The binder covers a patch of helices and adjoining loops on a two-component response regulator from Erythrobacteraceae, a surface that mixes nonpolar and charged side chains. The binder is a nanobody, numbered sequentially along its chain rather than by an antibody scheme. All structures here are predicted, and every outcome is computed from them, not measured.

Target sequence: MKRIMVVDDEALVLFDLVMTVEDLGYEVFCDSISVPDALECLGDDCPDAALLDIDVGGTLVWPLARVLKERGCPIAFVSANGAHQELKGEFADAGFIDKPASSDQIGMTLERLLGTAQVEPQAIAARA

Starting nanobody, the first lead: EVQLVESGGGLVQAGGSLRLSCVASGIIVEDDQMAWYRQPPGNERDWVATIQGDYTYYADSVKGRFTVSRDNAKNTLYLQMNSLEPEDTATYYCWDEDEEIWGQGTLVTVSS

A model of the two together, with the target as the first chain:
């Protein structure tokens, strides 16, 4: 069973994301409302994919996202703000879902991340 | 306008220590999520450390050797680098994650 990490500082949004991920047939590995708690739960592990809010309780998620990227863990951001420079550079290959996120958007994004964990999604998309 | 000015770089022998400074104006360092990056010669910039509030975060390659901190009275971010290795040779940059502004960089050379 694929294991998904989910981080969002708003408890109701986090709960909604967790339920959506579980309803899609995946296991939620860690669900956290803060970057420090998410890093503690993550430990030395690498989930099959991560869904990350960018502004997590006044902390930008980048330290967690950088650790995941170093470990080769696929990332998608779920955020109301897609204008960050990191999304154009450091995380240009990451997925992005505008809030509010639908079940269909989450499902399609996870299928893409999990099907391409060792493959560059942009290279495939450019050939289509 | 926001400005970040790094200093404290130089030549140091392997095993040595160095403290870098980043003096900020136009922002309050205590309020922002601040980071250090480094760019080894001929390579891309790599994340080194981040500080936000009371939390600090480190790349695996520097954990235990480097410490990020700040002095709120001086509006200054620091990077204390201990047990330096030749692989730490790079230009070190201060980055404001909230304002998305880079400093000019300070060169650190670690000789064996």
């Amino acid at each position: 069973m694929k294991r998904i990490m989910v981080v969002d500082d708003e408890a109701l949004v986090l709960f909604d994301l967790v339920m959506t991920v579980e309803d899609l047939g995946y296991e939620v590995f860690c669900d956290s409302i803060s970057v420090p708690d998410a890093l503690e739960c993550l430990g030395d592990d690498c989930p099959d994919a991560a869904l990350l809010d960018i502004d997590v309780g006044g902390t930008l998620v980048w330290p967690l996202a950088r650790v995941l990227k170093e470990r080769g863990c696929p990332i998608a951001f779920v955020s109301a703000n897609g204008a960050h420079q990191e999304l154009k550079g450091e995380f240009a290959d990451a997925g992005f879902i505008d809030k509010p996120a639908s079940s269909d958007q989450i499902g399609m994004t996870l299928e893409r991340l999990l099907g391409t964990a060792q493959v560059e999604p942009q290279a495939i998309a450019a050939r289509a | 306008e926001v400005q970040l000015v790094e200093s404290g770089g130089g030549l140091v022998q392997a095993g040595g220590s160095l403290r870098l400074s980043c003096v900020a104006s136009g922002i309050i360092v205590e309020d922002d999520q601040m980071a250090w990056y480094r760019q080894p010669p001929g390579n891309e910039r790599d994340w080194v450390a981040t500080i936000q509030g009371d939390y600090t975060y480190y790349a695996d390659s520097v954990k235990g050797r480097f410490t990020v901190s700040r002095d709120n009275a001086k509006n200054t971010l620091y990077l204390q680098m201990n047990s330096l290795e030749p692989e730490d040779t790079a230009t070190y940059y201060c980055w404001d994650e909230d304002e998305e502004i880079w400093g000019q960089g300070t060169l650190v050379t670690v000789s064996s």

Step 1. What follows from changing tyrosine 55 to tryptophan and glutamate 100 to lysine? Tyr55, in CDR2, rests on target Pro36. Glu100, in CDR3, hydrogen-bonds to the backbone of target Gln85 and lies near the like charge of target Glu86.

Prediction: The modelled interaction gets weaker. The variant cannot be placed reliably, so neither replacement can be singled out.

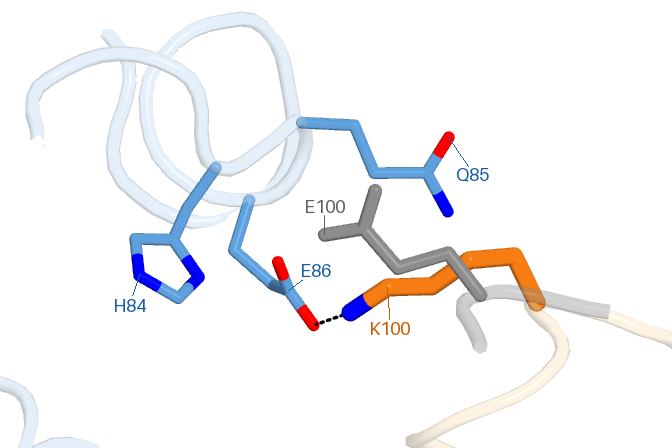
Glutamate 100 to lysine beside target His84, Gln85 and Glu86, with the old side chain gray, the new one orange and target residues blue. In every panel, a dashed line is a polar contact in that particular model; the text goes by what most predictions agree on, which may be fewer bonds.

Step 2. How does CDR3 take glutamate 97 to tryptophan with aspartate 98 to methionine? Glu97 lies against target Trp62 and forms a salt bridge with target Arg66, while Asp98 grazes target Leu60.

Prediction: The pair is computed to be highly unfavorable, and its position is uncertain. Trading two acids for greasy side chains beside an arginine may be the cost.

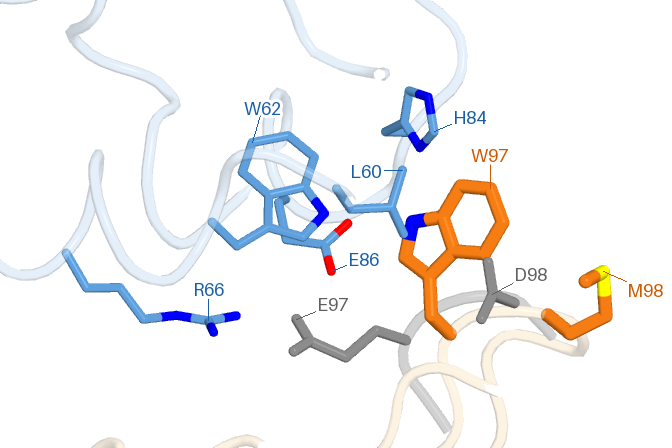
Glutamate 97 to tryptophan and aspartate 98 to methionine, overlaid on the earlier pose near target Leu60, Trp62 and Arg66.

Step 3. What about glutamate 100 to tyrosine alone, at the contact with target Gln85?

Prediction: The modelled interface deteriorates sharply, leaving no dependable pose. Removing the like charge near target Glu86 is not enough; perhaps the ring is too bulky.

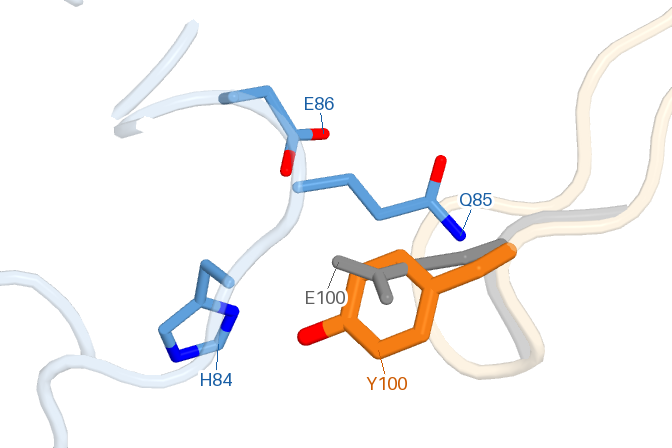
Glutamate 100 to tyrosine, overlaid on the earlier pose near target Gln85 and Glu86.

Step 4. Does glutamine 52 to aspartate suit CDR2? Gln52 touches and hydrogen-bonds to Thr59 in a target loop.

Prediction: This is expected to be a much weaker binder, with no settled placement. Aspartate is shorter and lacks a side-chain hydrogen-bond donor, so it probably cannot stand in for the amide.

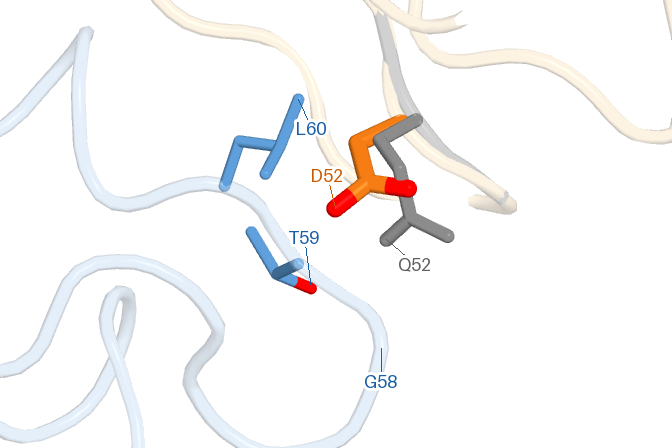
Glutamine 52 to aspartate, overlaid on the earlier pose near target Gly58, Thr59 and Leu60.

Step 5. What comes of tyrosine 55 to alanine with aspartate 98 to serine? The old residues meet target Pro36 and, faintly, target Leu60.

Prediction: The combination is predicted to weaken binding greatly, and the pose is unreliable. Uncovering the proline is a plausible cause, though the serine may contribute.

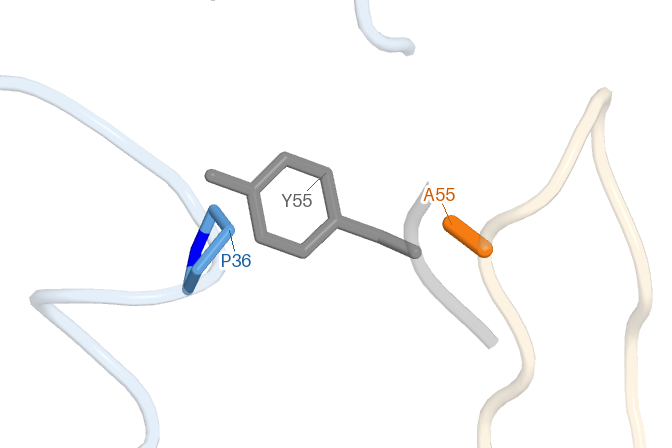
Tyrosine 55 to alanine beside target Pro36.

Step 6. How does tyrosine 57 to lysine fare? This CDR2 ring covers Val35, Leu39 and Pro63 on the target's helices.

Prediction: The modelled interaction gets far weaker, with no trustworthy arrangement. A charge likely sits badly on this nonpolar patch.

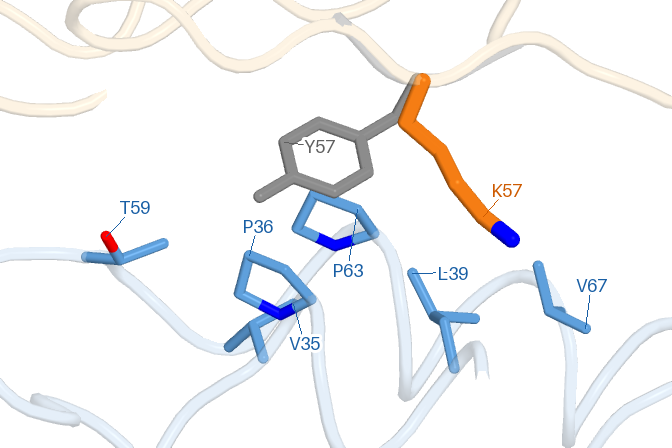
Tyrosine 57 to lysine, overlaid on the earlier pose near target Val35, Leu39 and Pro63.

Step 7. What happens with glutamine 52 to aspartate plus tyrosine 55 to glutamate, opposite target Thr59 and Pro36?

Prediction: Together they are computed to be very unfavorable, and placement is again uncertain. Asp52 alone already cost heavily, so little can be learned about Glu55.

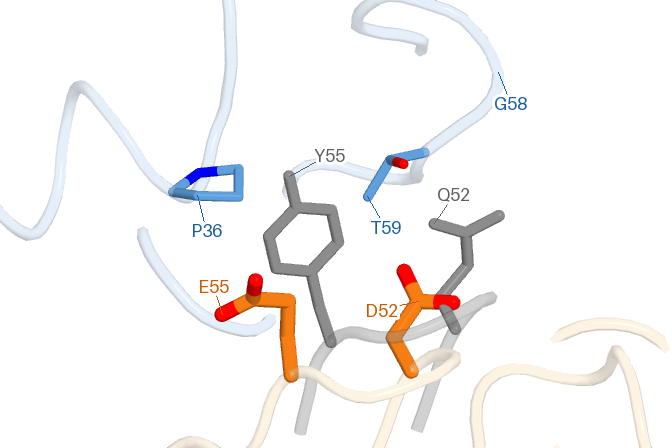
Glutamine 52 to aspartate and tyrosine 55 to glutamate near target Pro36, Gly58 and Thr59.

Step 8. And tyrosine 55 to phenylalanine with tyrosine 57 to alanine? The first ring touches target Pro36, the second target Val35, Leu39 and Pro63.

Prediction: The modelled interface improves, and this becomes the current lead. Phe55 now spans all four residues, while Ala57 only skims the patch. Binder Gln52 gains a hydrogen bond to the backbone of target Gly58, and framework Tyr37 and Trp47 settle against target Arg66 and Val67, respectively. The alanine may make room for one ring to do the work of two.

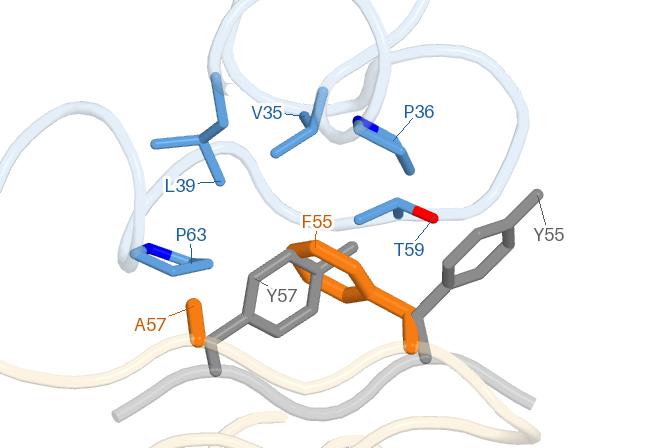
Tyrosine 55 to phenylalanine and tyrosine 57 to alanine at target Val35, Pro36, Leu39 and Pro63.

Step 9. What is the effect of glutamine 33 to tyrosine with glutamine 52 to tyrosine? Gln33, in CDR1, hydrogen-bonds to the backbone of target Leu60, and Gln52 bonds to target Gly58 and Thr59.

Prediction: A much weaker binder is expected, with no convincing pose. Rigid rings probably cannot reproduce the amides' bonds to this loop, though the two effects cannot be separated.

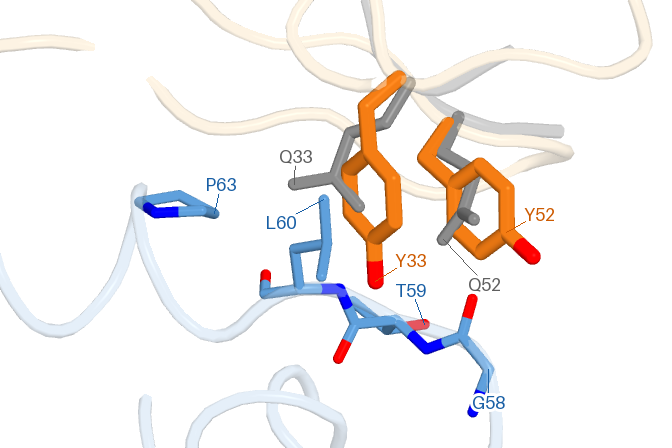
Glutamine 33 to tyrosine and glutamine 52 to tyrosine, overlaid on the earlier pose near target Gly58, Thr59 and Leu60.

Step 10. How does CDR3 respond to tryptophan 95 to serine and aspartate 98 to tyrosine? Trp95 brushes target Arg66, Gln85 and Glu86, and Asp98 brushes target Leu60.

Prediction: The modelled interaction gets stronger, and both replacements enter the current lead. Ser95 makes no lasting contact. Tyr98 lies on target Gly58 and Leu60 and hydrogen-bonds to target Asp55 and the Gly58 backbone. The binder loses its contact with target Trp62 and its hydrogen bonds to target Gln85 and Glu90. Either replacement could be responsible for the gain.

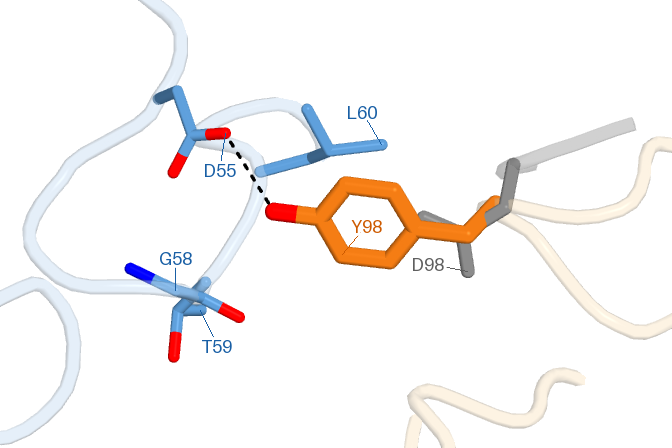
Aspartate 98 to tyrosine near target Asp55, Gly58, Thr59 and Leu60.

Step 11. What does tyrosine 98 to asparagine do, where the ring meets target Asp55, Gly58 and Leu60?

Prediction: The modelled interface scores about the same, and Tyr98 stays. Asn98 merely grazes target Leu60, so the ring's contacts seem dispensable. The previous gain may owe more to removing Trp95 or the charge of Asp98.

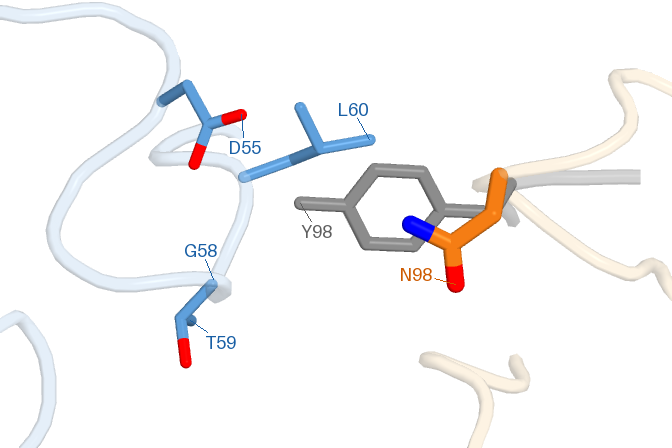
Tyrosine 98 to asparagine near target Asp55, Gly58 and Leu60.

Step 12. How does threonine 50 to glutamate turn out, at a CDR2 position resting on target Pro63?

Prediction: It is predicted to weaken binding. Glu50 keeps that contact and adds a salt bridge with target Arg66, but binder Tyr98 loses its bond to target Gly58. Burying a charge beside the proline may cost more than the bridge repays.

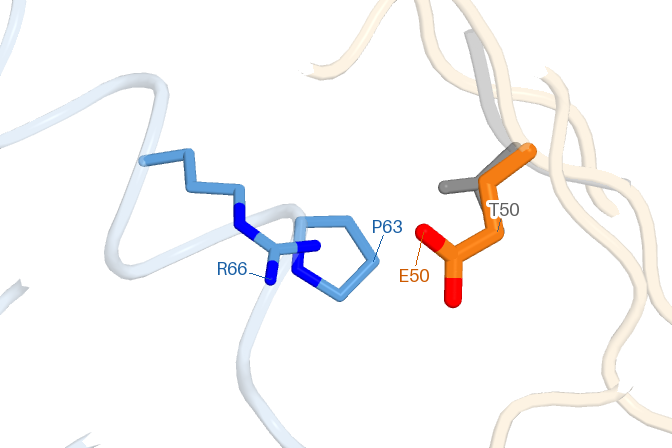
Threonine 50 to glutamate beside target Pro63 and Arg66.

Step 13. What results from phenylalanine 55 to tyrosine with tyrosine 98 to alanine? The old rings cover the target's nonpolar patch and its loop around Gly58, respectively.

Prediction: The modelled interface deteriorates markedly. Tyr55 touches the same four residues as Phe55, while Ala98 has no steady contact. Since asparagine was tolerated at 98, the contacts do not readily explain this; a buried hydroxyl at 55 or too small a residue at 98 could each matter.

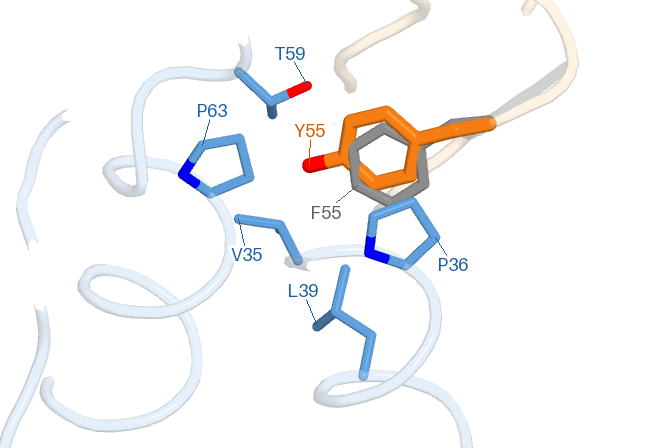
Phenylalanine 55 to tyrosine at target Val35, Pro36, Leu39 and Pro63.

Step 14. What about alanine 59 to arginine, in CDR2? The alanine only just reaches Glu70 on a target helix.

Prediction: This is computed to be favorable and joins the current lead. Arg59 forms a salt bridge with target Glu70, the likely source of the gain.

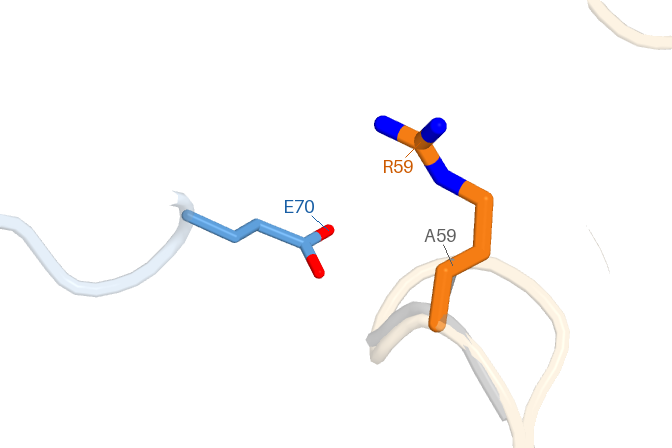
Alanine 59 to arginine beside target Glu70.

Step 15. How does phenylalanine 55 to valine fare against target Val35, Pro36, Leu39 and Pro63?

Prediction: The modelled interaction gets much weaker, and the pose becomes uncertain. Valine is nonpolar but probably too short to span the patch.

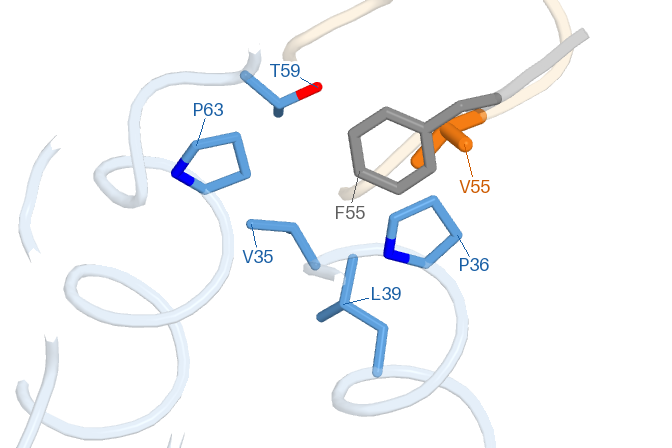
Phenylalanine 55 to valine at target Val35, Pro36, Leu39 and Pro63.

Step 16. What follows from glutamate 97 to aspartate and glutamate 100 to proline? Glu97 bridges to target Arg66, and Glu100 sits near the like charge of target Glu86.

Prediction: A stronger binder is expected, and it becomes the current lead. Asp97 only skirts target Leu60, Arg66 and Glu86, and Pro100 makes no persistent contact. Binder Gln52 gains packing against target Thr59, while Tyr98 eases off target Gly58. Proline may relieve repulsion without the bulk of tyrosine, or stiffen CDR3, but neither replacement is tested alone.

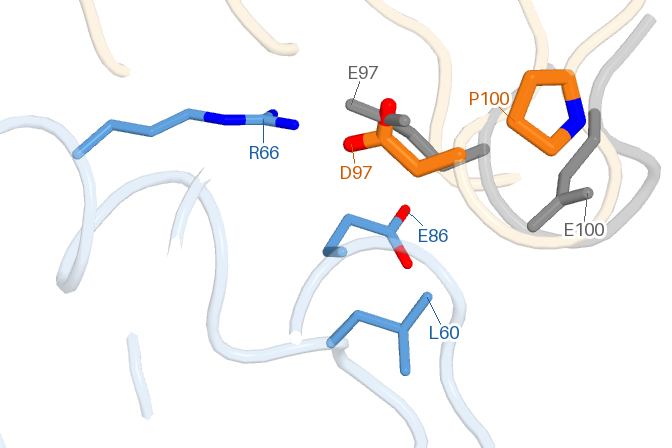
Glutamate 97 to aspartate and glutamate 100 to proline near target Leu60, Arg66 and Glu86.

This lead is the best design overall, with a confidently modelled interface and far stronger predicted binding than the start. It carries Phe55, Ala57, Arg59, Ser95, Asp97, Tyr98 and Pro100.

Final sequence: EVQLVESGGGLVQAGGSLRLSCVASGIIVEDDQMAWYRQPPGNERDWVATIQGDFTAYRDSVKGRFTVSRDNAKNTLYLQMNSLEPEDTATYYCSDDYEPIWGQGTLVTVSS

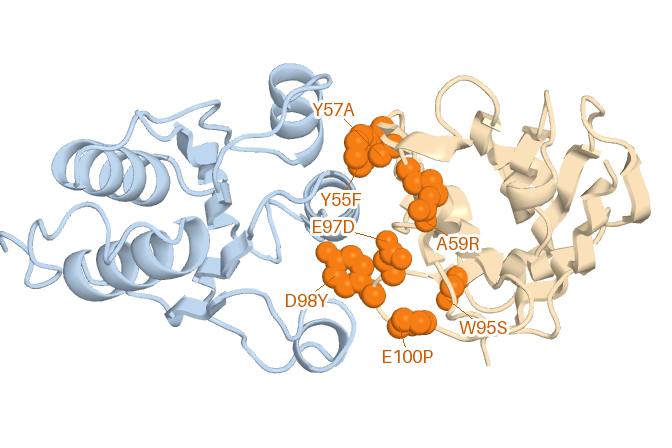
The whole final complex, with the target pale blue, the binder pale orange and side chains that differ from the start as orange spheres.

For this target, the predictions favor a phenylalanine at binder position 55, paired with a small residue at 57, over target Val35, Pro36, Leu39 and Pro63. They favor keeping glutamines at 33 and 52 to hydrogen-bond with the target loop from Gly58 to Leu60, and placing arginine at 59 opposite target Glu70. Binder Tyr37, Trp47 and Thr50 hold the helical surface around target Pro63 and Arg66, and binder Asp60 bridges to target Arg71. In CDR3 they favor tyrosine or asparagine at 98, with compact residues at 95, 97 and 100, though those three changed only in pairs. They disfavor lysine at 57, acids at 50 or 52, a short side chain at 55 and tyrosine at 100.